# Interface mutations in a minibinder against an *Amycolatopsis xylanica* lipoprotein

The target was the predicted lipoprotein with a conserved Yx(FWY)xxD motif from *Amycolatopsis xylanica*.

Target sequence: MWWRGDDPVAPIVVGGRAVQAPVTEQLSATPQVPPPAAKPAPSAPARIAAVRLPTLGNAVVDGDGAVLYRYDRDSARPSMSACVDACTRTWPPVLTAGTPVAVGIDPRLVGTIPRADGTWQVTLGGWPLYRNATASPGKWTGQGVSLTWFAVGPDGSENLNGLPASPTG

Starting minibinder sequence: DEILRELRREKRRFARENPPGANPEFYYIFDRSLRIIRQLTSPEQKRFVLEEFKRYLREREEELRRRAQ

The two are predicted to dock like this:
Amino acid sequence: MWWRGDDPVAPIVVGGRAVQAPVTEQLSATPQVPPPAAKPAPSAPARIAAVRLPTLGNAVVDGDGAVLYRYDRDSARPSMSACVDACTRTWPPVLTAGTPVAVGIDPRLVGTIPRADGTWQVTLGGWPLYRNATASPGKWTGQGVSLTWFAVGPDGSENLNGLPASPTG
Amino acid sequence: DEILRELRREKRRFARENPPGANPEFYYIFDRSLRIIRQLTSPEQKRFVLEEFKRYLREREEELRRRAQ
């Protein structure tokens, strides 16, 4: 999920910096080292796009093509995330610097919420958005996990297709 | 609906010894399973959700047995 560019590189990030001298860090003004266990702050607007995938159907992906999810314990009205601490290691929030870029999605449905660590998470239809840490482009490995994690349609509605989930791998 | 009847049967079996106030997570997952099954149209997908609920239930029962020590 913490890929640079379009490469399918998915290192597991456990606190601290996820990025070593990449272009995104160069775009940040004078970034400070965040406290331990803090996620790297994004240096660019998040990118999300509506796509149609085989089996899963209408879904939303990030700029790397990773399927995005919503969590049933969250709230859309008001927009609130219940996924904190260890939850975010399995389900990294989709973070943004500034207004997200949305393709094939009504921009009036796209928003942001603050997280306790000072980062901003993208929402769609009020629902906070997440990656799955095991993501691969075109896969929906997080689909139906715990019966609470599901892909989203372009309006933020729950996508119940694609059960069982794509295998990891 | 047979799948819904089985879902409710499994819920009743667990609930006999586990009232709502003591196990709110179980009741949330049951309600979640019910809502998902009602929205699905494919019997195969409904069966998949039912089997995931039953797997959750077995894991929860095992956890409760371990904690009773």

All structures were predicted, and every binding outcome was computed from them rather than measured.

## The polar contacts of helix 2 and the start of helix 3

The first binder variant, Glu25Asp/Gln45His, was expected to enhance affinity and became the template for further mutation. On helix 2, the shorter Asp25 kept the salt bridge to target Arg73. On helix 3, Gln45 had only grazed target Gly162 and Leu163, whereas histidine lay against that leucine and hydrogen-bonded to its backbone. Binder Leu40 and Phe48 also gained contacts with target Leu163 and Gly144, respectively. Closer packing plausibly helped, although neither mutation was tested alone.

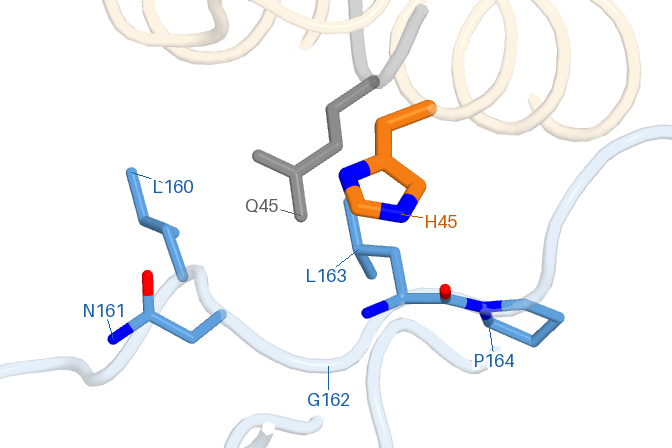
Gln45His beside target Leu160 to Pro164, with the old side chain in gray, the new one in orange and target residues in blue. Throughout, dashed lines are the polar contacts of just the one model drawn; the text follows the consensus of the predictions, so the two can differ.

Tyr28Phe/Glu44Ala was predicted to reduce affinity sharply. Tyr28, on helix 2, had hydrogen-bonded to target Asp72 while resting against target Arg73 and Thr148. Phenylalanine touched target Asp72 and Arg73 but lacked the hydroxyl for that bond. Binder position 44 stayed peripheral, making the hydroxyl the likelier cause.

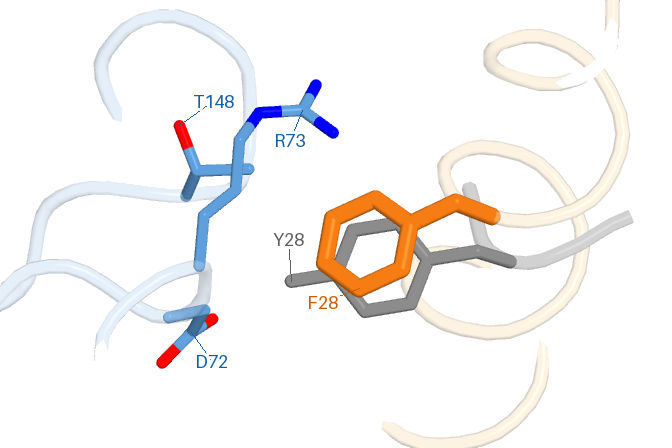
Tyr28Phe with target Asp72, Arg73 and Thr148.

A large reduction in affinity was also expected for Ile29Thr/His45Phe/Val49Leu. In the template, Ile29 lay at the margin of the site, His45 met target Leu163, and Val49 met target Leu147. The variant could not be placed reliably, so its contacts were unknown. Phenylalanine cannot make histidine's side-chain hydrogen bond, but any of the mutations could have contributed.

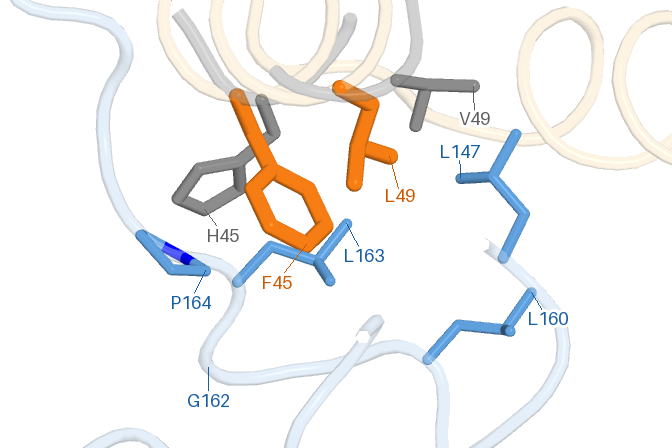
His45Phe and Val49Leu overlaid on the template's pose, near target Leu147 and Leu163.

Gln39Tyr/Val49Glu was expected to reduce affinity greatly, and no dependable binding arrangement emerged. Gln39, on helix 2, had rested against target Leu160. A bulky ring there may have fitted poorly, and a carboxylate in place of Val49 would be costly to bury against target Leu147.

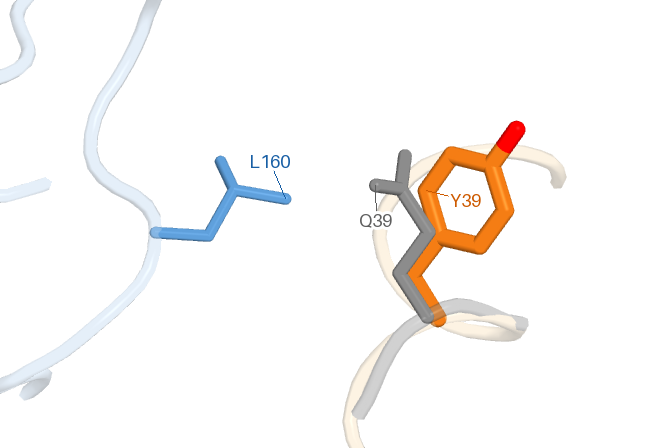
Gln39Tyr overlaid on the template's pose, beside target Leu160.

With Tyr28Phe/Arg47Lys, predicted affinity fell steeply. The hydrogen bond to target Asp72 again disappeared, and binder Arg32 lost its bond to the backbone of target Leu147. Neither side chain at binder position 47 engaged the target consistently. Similar losses with different companion mutations strengthened the inference that the Tyr28 hydroxyl mattered.

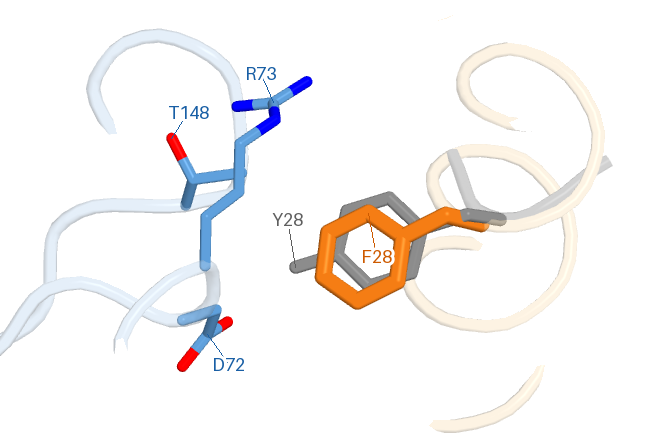
Tyr28Phe among target Asp72, Arg73 and Thr148.

## The hydrophobic surface around target Leu147

Asp25Asn/Phe48Gln/Glu51Asp was expected to reduce affinity severely. The binder adopted a different pose, with neutral Asn25 beside target Pro11 instead of paired with target Arg73. Phe48 had covered target Gly144, Leu163 and Pro164, whereas glutamine met target Leu147; binder position 51 stayed uninvolved. Removing a charge and an aromatic ring together probably loosened both helices.

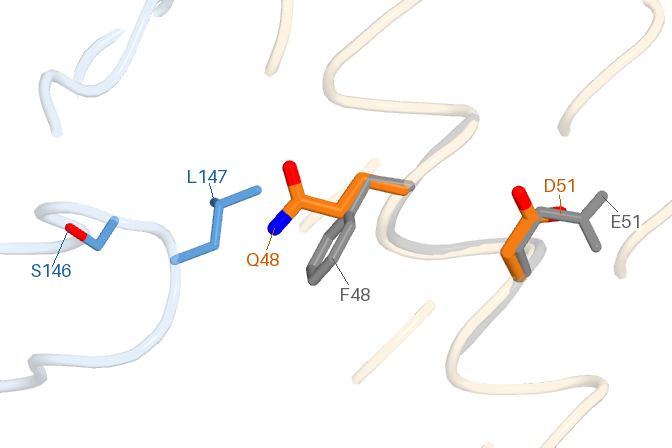
Phe48Gln and Glu51Asp near target Ser146 and Leu147, with the template overlaid on the new pose.

Modelled affinity was also much reduced by Gln39Leu/Arg47Lys/Glu52Asp. Leu39 and Asp52 retained their predecessors' partners, target Leu160 and Leu147, and Lys47 formed no lasting contact. The binder shifted, however: its Arg32 lost the salt bridge to target Asp72 and the backbone bond to target Leu147, while its Arg35 approached the like charge of target Arg70. These poorer electrostatics may explain the loss, but the responsible mutation was unclear.

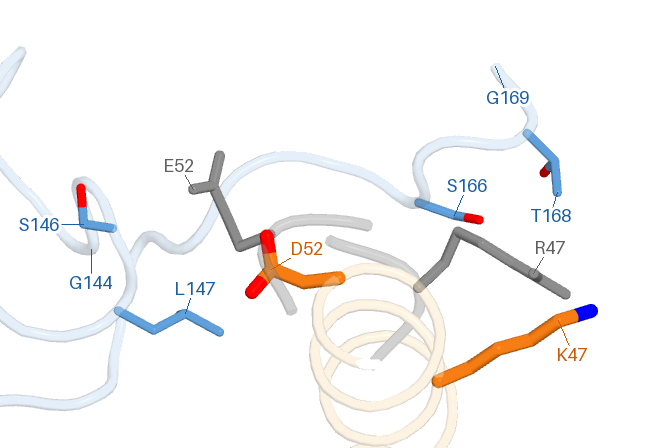
Glu52Asp and Arg47Lys with target Gly144, Ser146, Leu147 and Ser166.

Ile36Leu/Pro43Glu/Glu52Ser was expected to enhance affinity and was carried forward as the new template. On helix 2, Ile36 had contacted target Phe150 and Leu160; leucine kept the former and reached target Leu147, while binder Leu40 took up target Leu160. Ser52 stayed against target Leu147 and added target Pro167, and binder Arg35 gained a salt bridge to target Asp72. Glu43 remained outside the interface. Leucine's different branching and the removal of a charge beside nonpolar residues were both plausible, unseparated contributors.

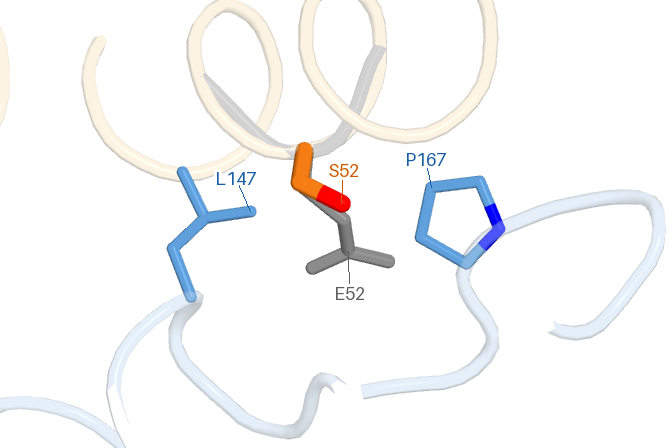
Glu52Ser with target Leu147 and Pro167, the previous template overlaid on the new pose.

Asp25Glu/Ile37Leu left expected affinity essentially unchanged, and the template was retained. Either acid at binder position 25 paired with target Arg73, while position 37 had no persistent partner. In this background, charge appeared to matter more than length at position 25.

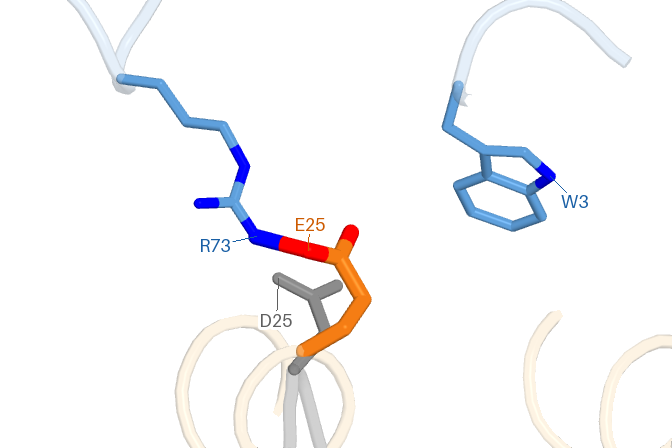
Asp25Glu with target Trp3 and Arg73.

No appreciable change in affinity was predicted for Ile29Met/Asp31Gly. Methionine reached target Leu147, which isoleucine had only skimmed, but binder Arg32 lost its packing against the same residue, so the effects may have cancelled. Position 31, also on helix 2, lacked a stable target contact before and after.

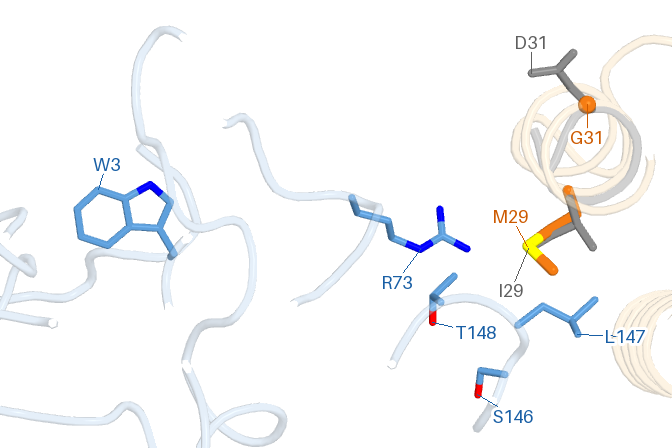
Ile29Met and Asp31Gly near target Arg73, Ser146, Leu147 and Thr148.

Asp25Glu/Ser52Phe was likewise expected to be neutral for affinity. The salt bridge to target Arg73 persisted, and Phe52 added target Ser146 to the partners of serine. Meanwhile, binder Leu40 lost target Leu163, and binder Phe48 exchanged target Gly144 for Leu147. Position 52 evidently had room for a ring, so small size alone was unlikely to explain the earlier gain with serine.

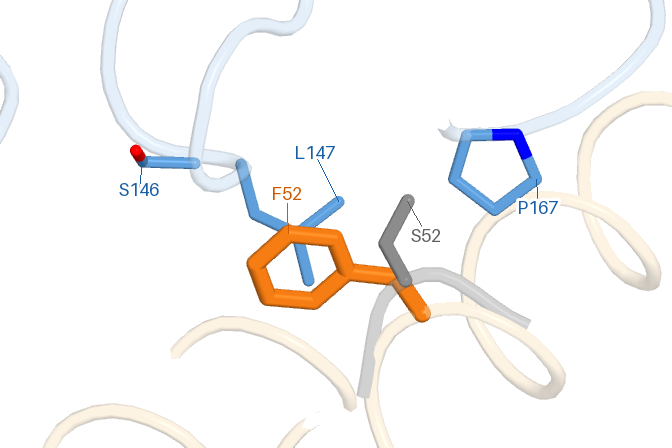
Ser52Phe with target Ser146, Leu147 and Pro167.

## The acidic patch and the target's C-terminal loop

Arg32Asn/Glu63Asp was expected to reduce affinity. From helix 2, Arg32 had formed salt bridges with target Asp72 and Glu158. Asparagine hydrogen-bonded to target Asp72 and kept the bond to the backbone of target Leu147, but could not supply the charge. Binder Tyr28 also traded its bond to the side chain of target Asp72 for backbone bonds. With binder position 63 outside the interface, loss of the arginine was the more probable cause.

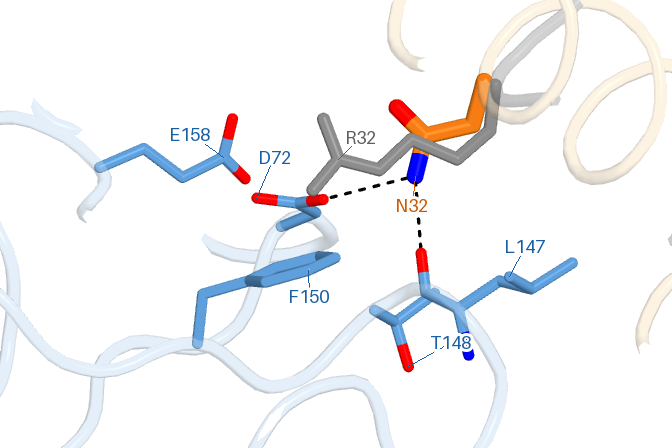
Arg32Asn with target Asp72, Leu147, Phe150 and Glu158.

For Thr41Ser/Arg47Gln/Arg55Leu, computed affinity stayed about level. Binder positions 41, in a loop, and 47, on helix 3, had no regular partners in either design. Arg55 had brushed target Pro167 to Gly169, and leucine gave up this marginal contact at little apparent cost.

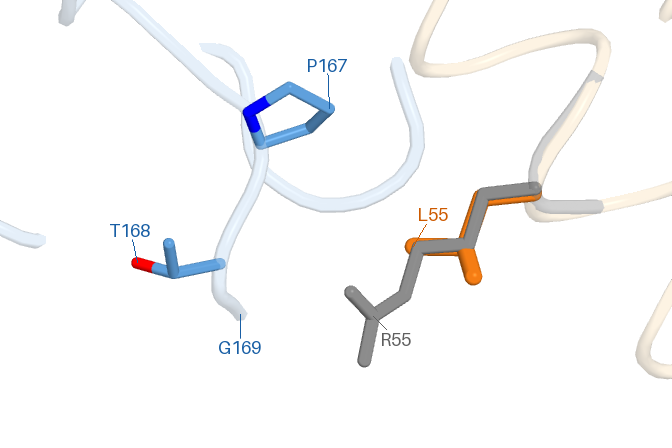
Arg55Leu near target Pro167, Thr168 and Gly169.

Ser33Leu/Phe48Leu/Arg55His was predicted to reduce affinity drastically, and no trustworthy complex was obtained. The template's Phe48 had spanned target Gly144, Leu163, Pro164, Ser166 and Pro167, a surface that leucine might cover poorly. Enlarging Ser33, which lay just within reach of target Leu147, could equally have caused crowding. The earlier tolerance at position 55 made that mutation a weaker suspect.

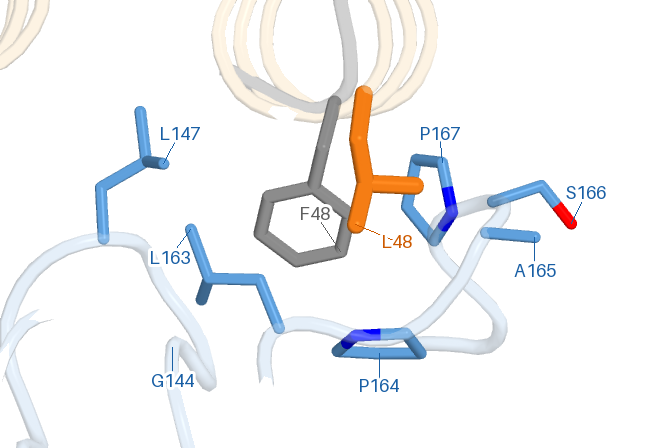
Phe48Leu overlaid on the template's pose, with target Gly144, Leu147 and Leu163 to Pro167.

## The helical framework and the rim of the site

A reduction in affinity was expected from Phe53Gly/Glu59Gln. The contacts did not explain it: binder position 53 only grazed target Leu147 in both designs, and position 59 stayed clear. Glycine may have destabilized helix 3 or removed internal support for the binding face.

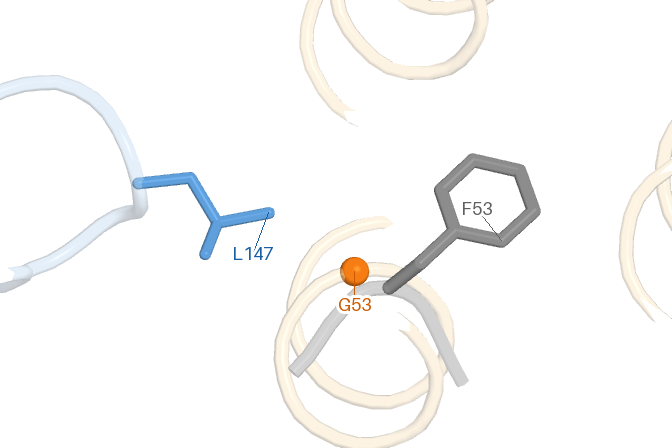
Phe53Gly beside target Leu147.

Tyr28Pro/Arg32His was expected to reduce affinity greatly and left the binder without a credible placement. Both original residues had engaged target Asp72. Proline lacks the tyrosine hydroxyl and tends to disrupt helices, while histidine is shorter than arginine and mostly uncharged, so the pair probably dismantled this polar network.

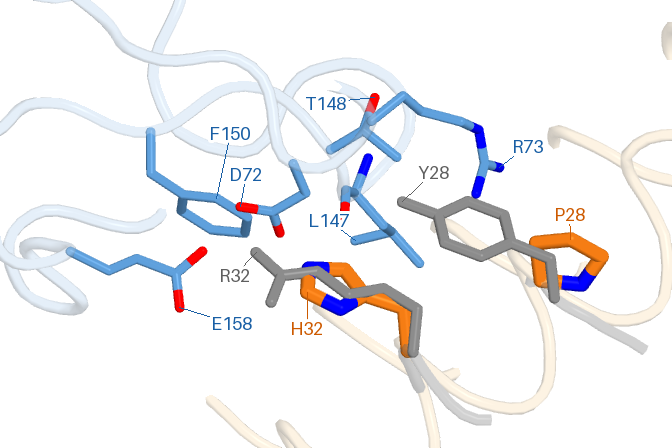
Arg32His and Tyr28Pro with target Asp72, Arg73, Leu147 and Glu158.

Glu6Leu/Glu10Ala/Ile29Met made little difference to predicted affinity. Binder positions 6 and 10, on helix 1, stayed out of the interface. Met29 again gained packing against target Leu147 as binder Arg32 lost it, consistent with an exchange of contacts that brought no net benefit.

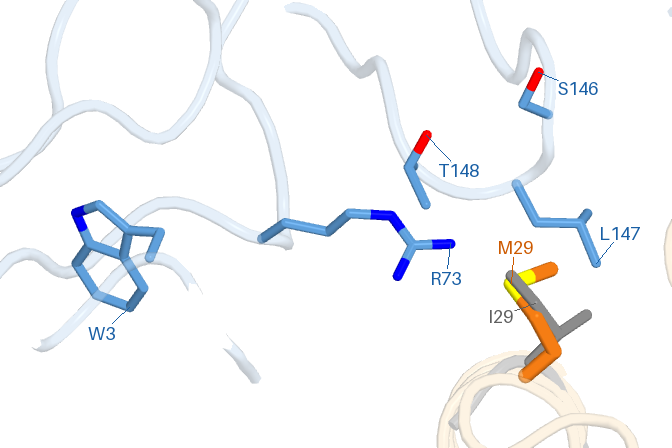
Ile29Met with target Trp3, Arg73 and Ser146 to Thr148.

Ile29Glu/Gln39Leu brought a large expected reduction in affinity. The formerly marginal position 29 now formed a salt bridge with target Arg73, but in the shifted pose binder Asp25 lost that partner, and binder Tyr28 lost its bond to target Asp72. The new acid may have competed with Asp25. However, Leu39, still against target Leu160, had also appeared in the earlier variant that brought binder Arg35 near target Arg70, so it remained a possible cause.

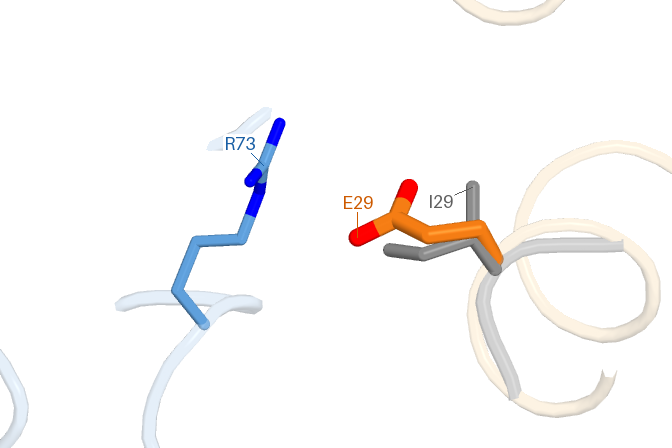
Ile29Glu beside target Arg73, with the template overlaid on the new pose.

Arg35Phe/Glu51Ile was expected neither to enhance nor to reduce affinity appreciably. Phe35 gave up the salt bridge to target Asp72 and only skirted target Glu158, while Ile51 lay against target Pro167 as glutamate had. The Arg35 bridge therefore seemed dispensable, although compensation by the more hydrophobic Ile51 could not be excluded.

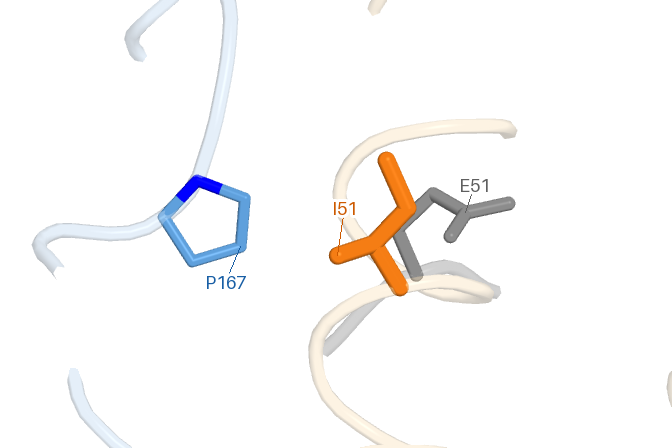
Glu51Ile beside target Pro167.

## The interface as a whole

The best design carried Glu25Asp/Ile36Leu/Pro43Glu/Gln45His/Glu52Ser. Its interface was modelled with confidence, and together these mutations were expected to enhance affinity greatly over the starting design.

Final minibinder sequence: DEILRELRREKRRFARENPPGANPDFYYIFDRSLRLIRQLTSEEHKRFVLESFKRYLREREEELRRRAQ

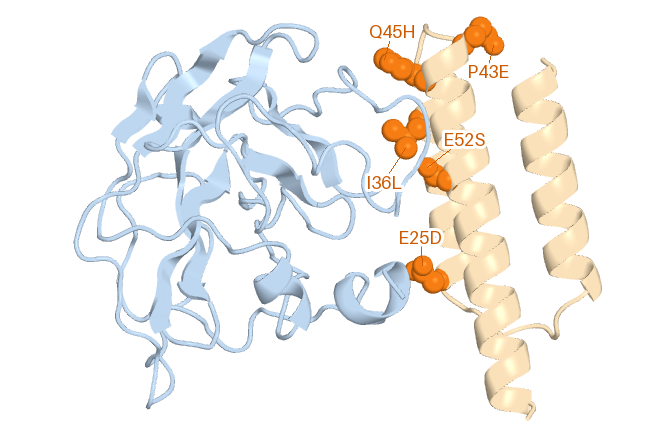
The final complex, with the target in pale blue, the binder in pale orange and side chains that differ from the start as orange spheres.

The predictions favored a precise polar face on binder helix 2: an acid of either length at position 25 for target Arg73, tyrosine at 28 to donate a hydrogen bond to target Asp72, and arginine at 32 to bridge target Asp72 and Glu158. Beside it, they favored nonpolar cover, with binder Leu36 and Val49 on target Leu147, binder Leu40 on target Leu160 and Leu163, and the aromatic Phe48 along the target's C-terminal loop. Binder Gln39, His45 and an uncharged residue at 52, small or large, completed the preferred surface. These preferences were inferred from combined mutations.

The predictions disfavored variants that removed the Tyr28 hydroxyl, the Arg32 charge or the Phe48 ring, replaced Gln39 or Val49, added an acid at 29, or put glycine at 53. Variants altered on helix 1 or at binder positions 31, 35, 37 and 41 were tolerated without benefit, and extra packing brought no predicted gain where existing contacts were lost in exchange.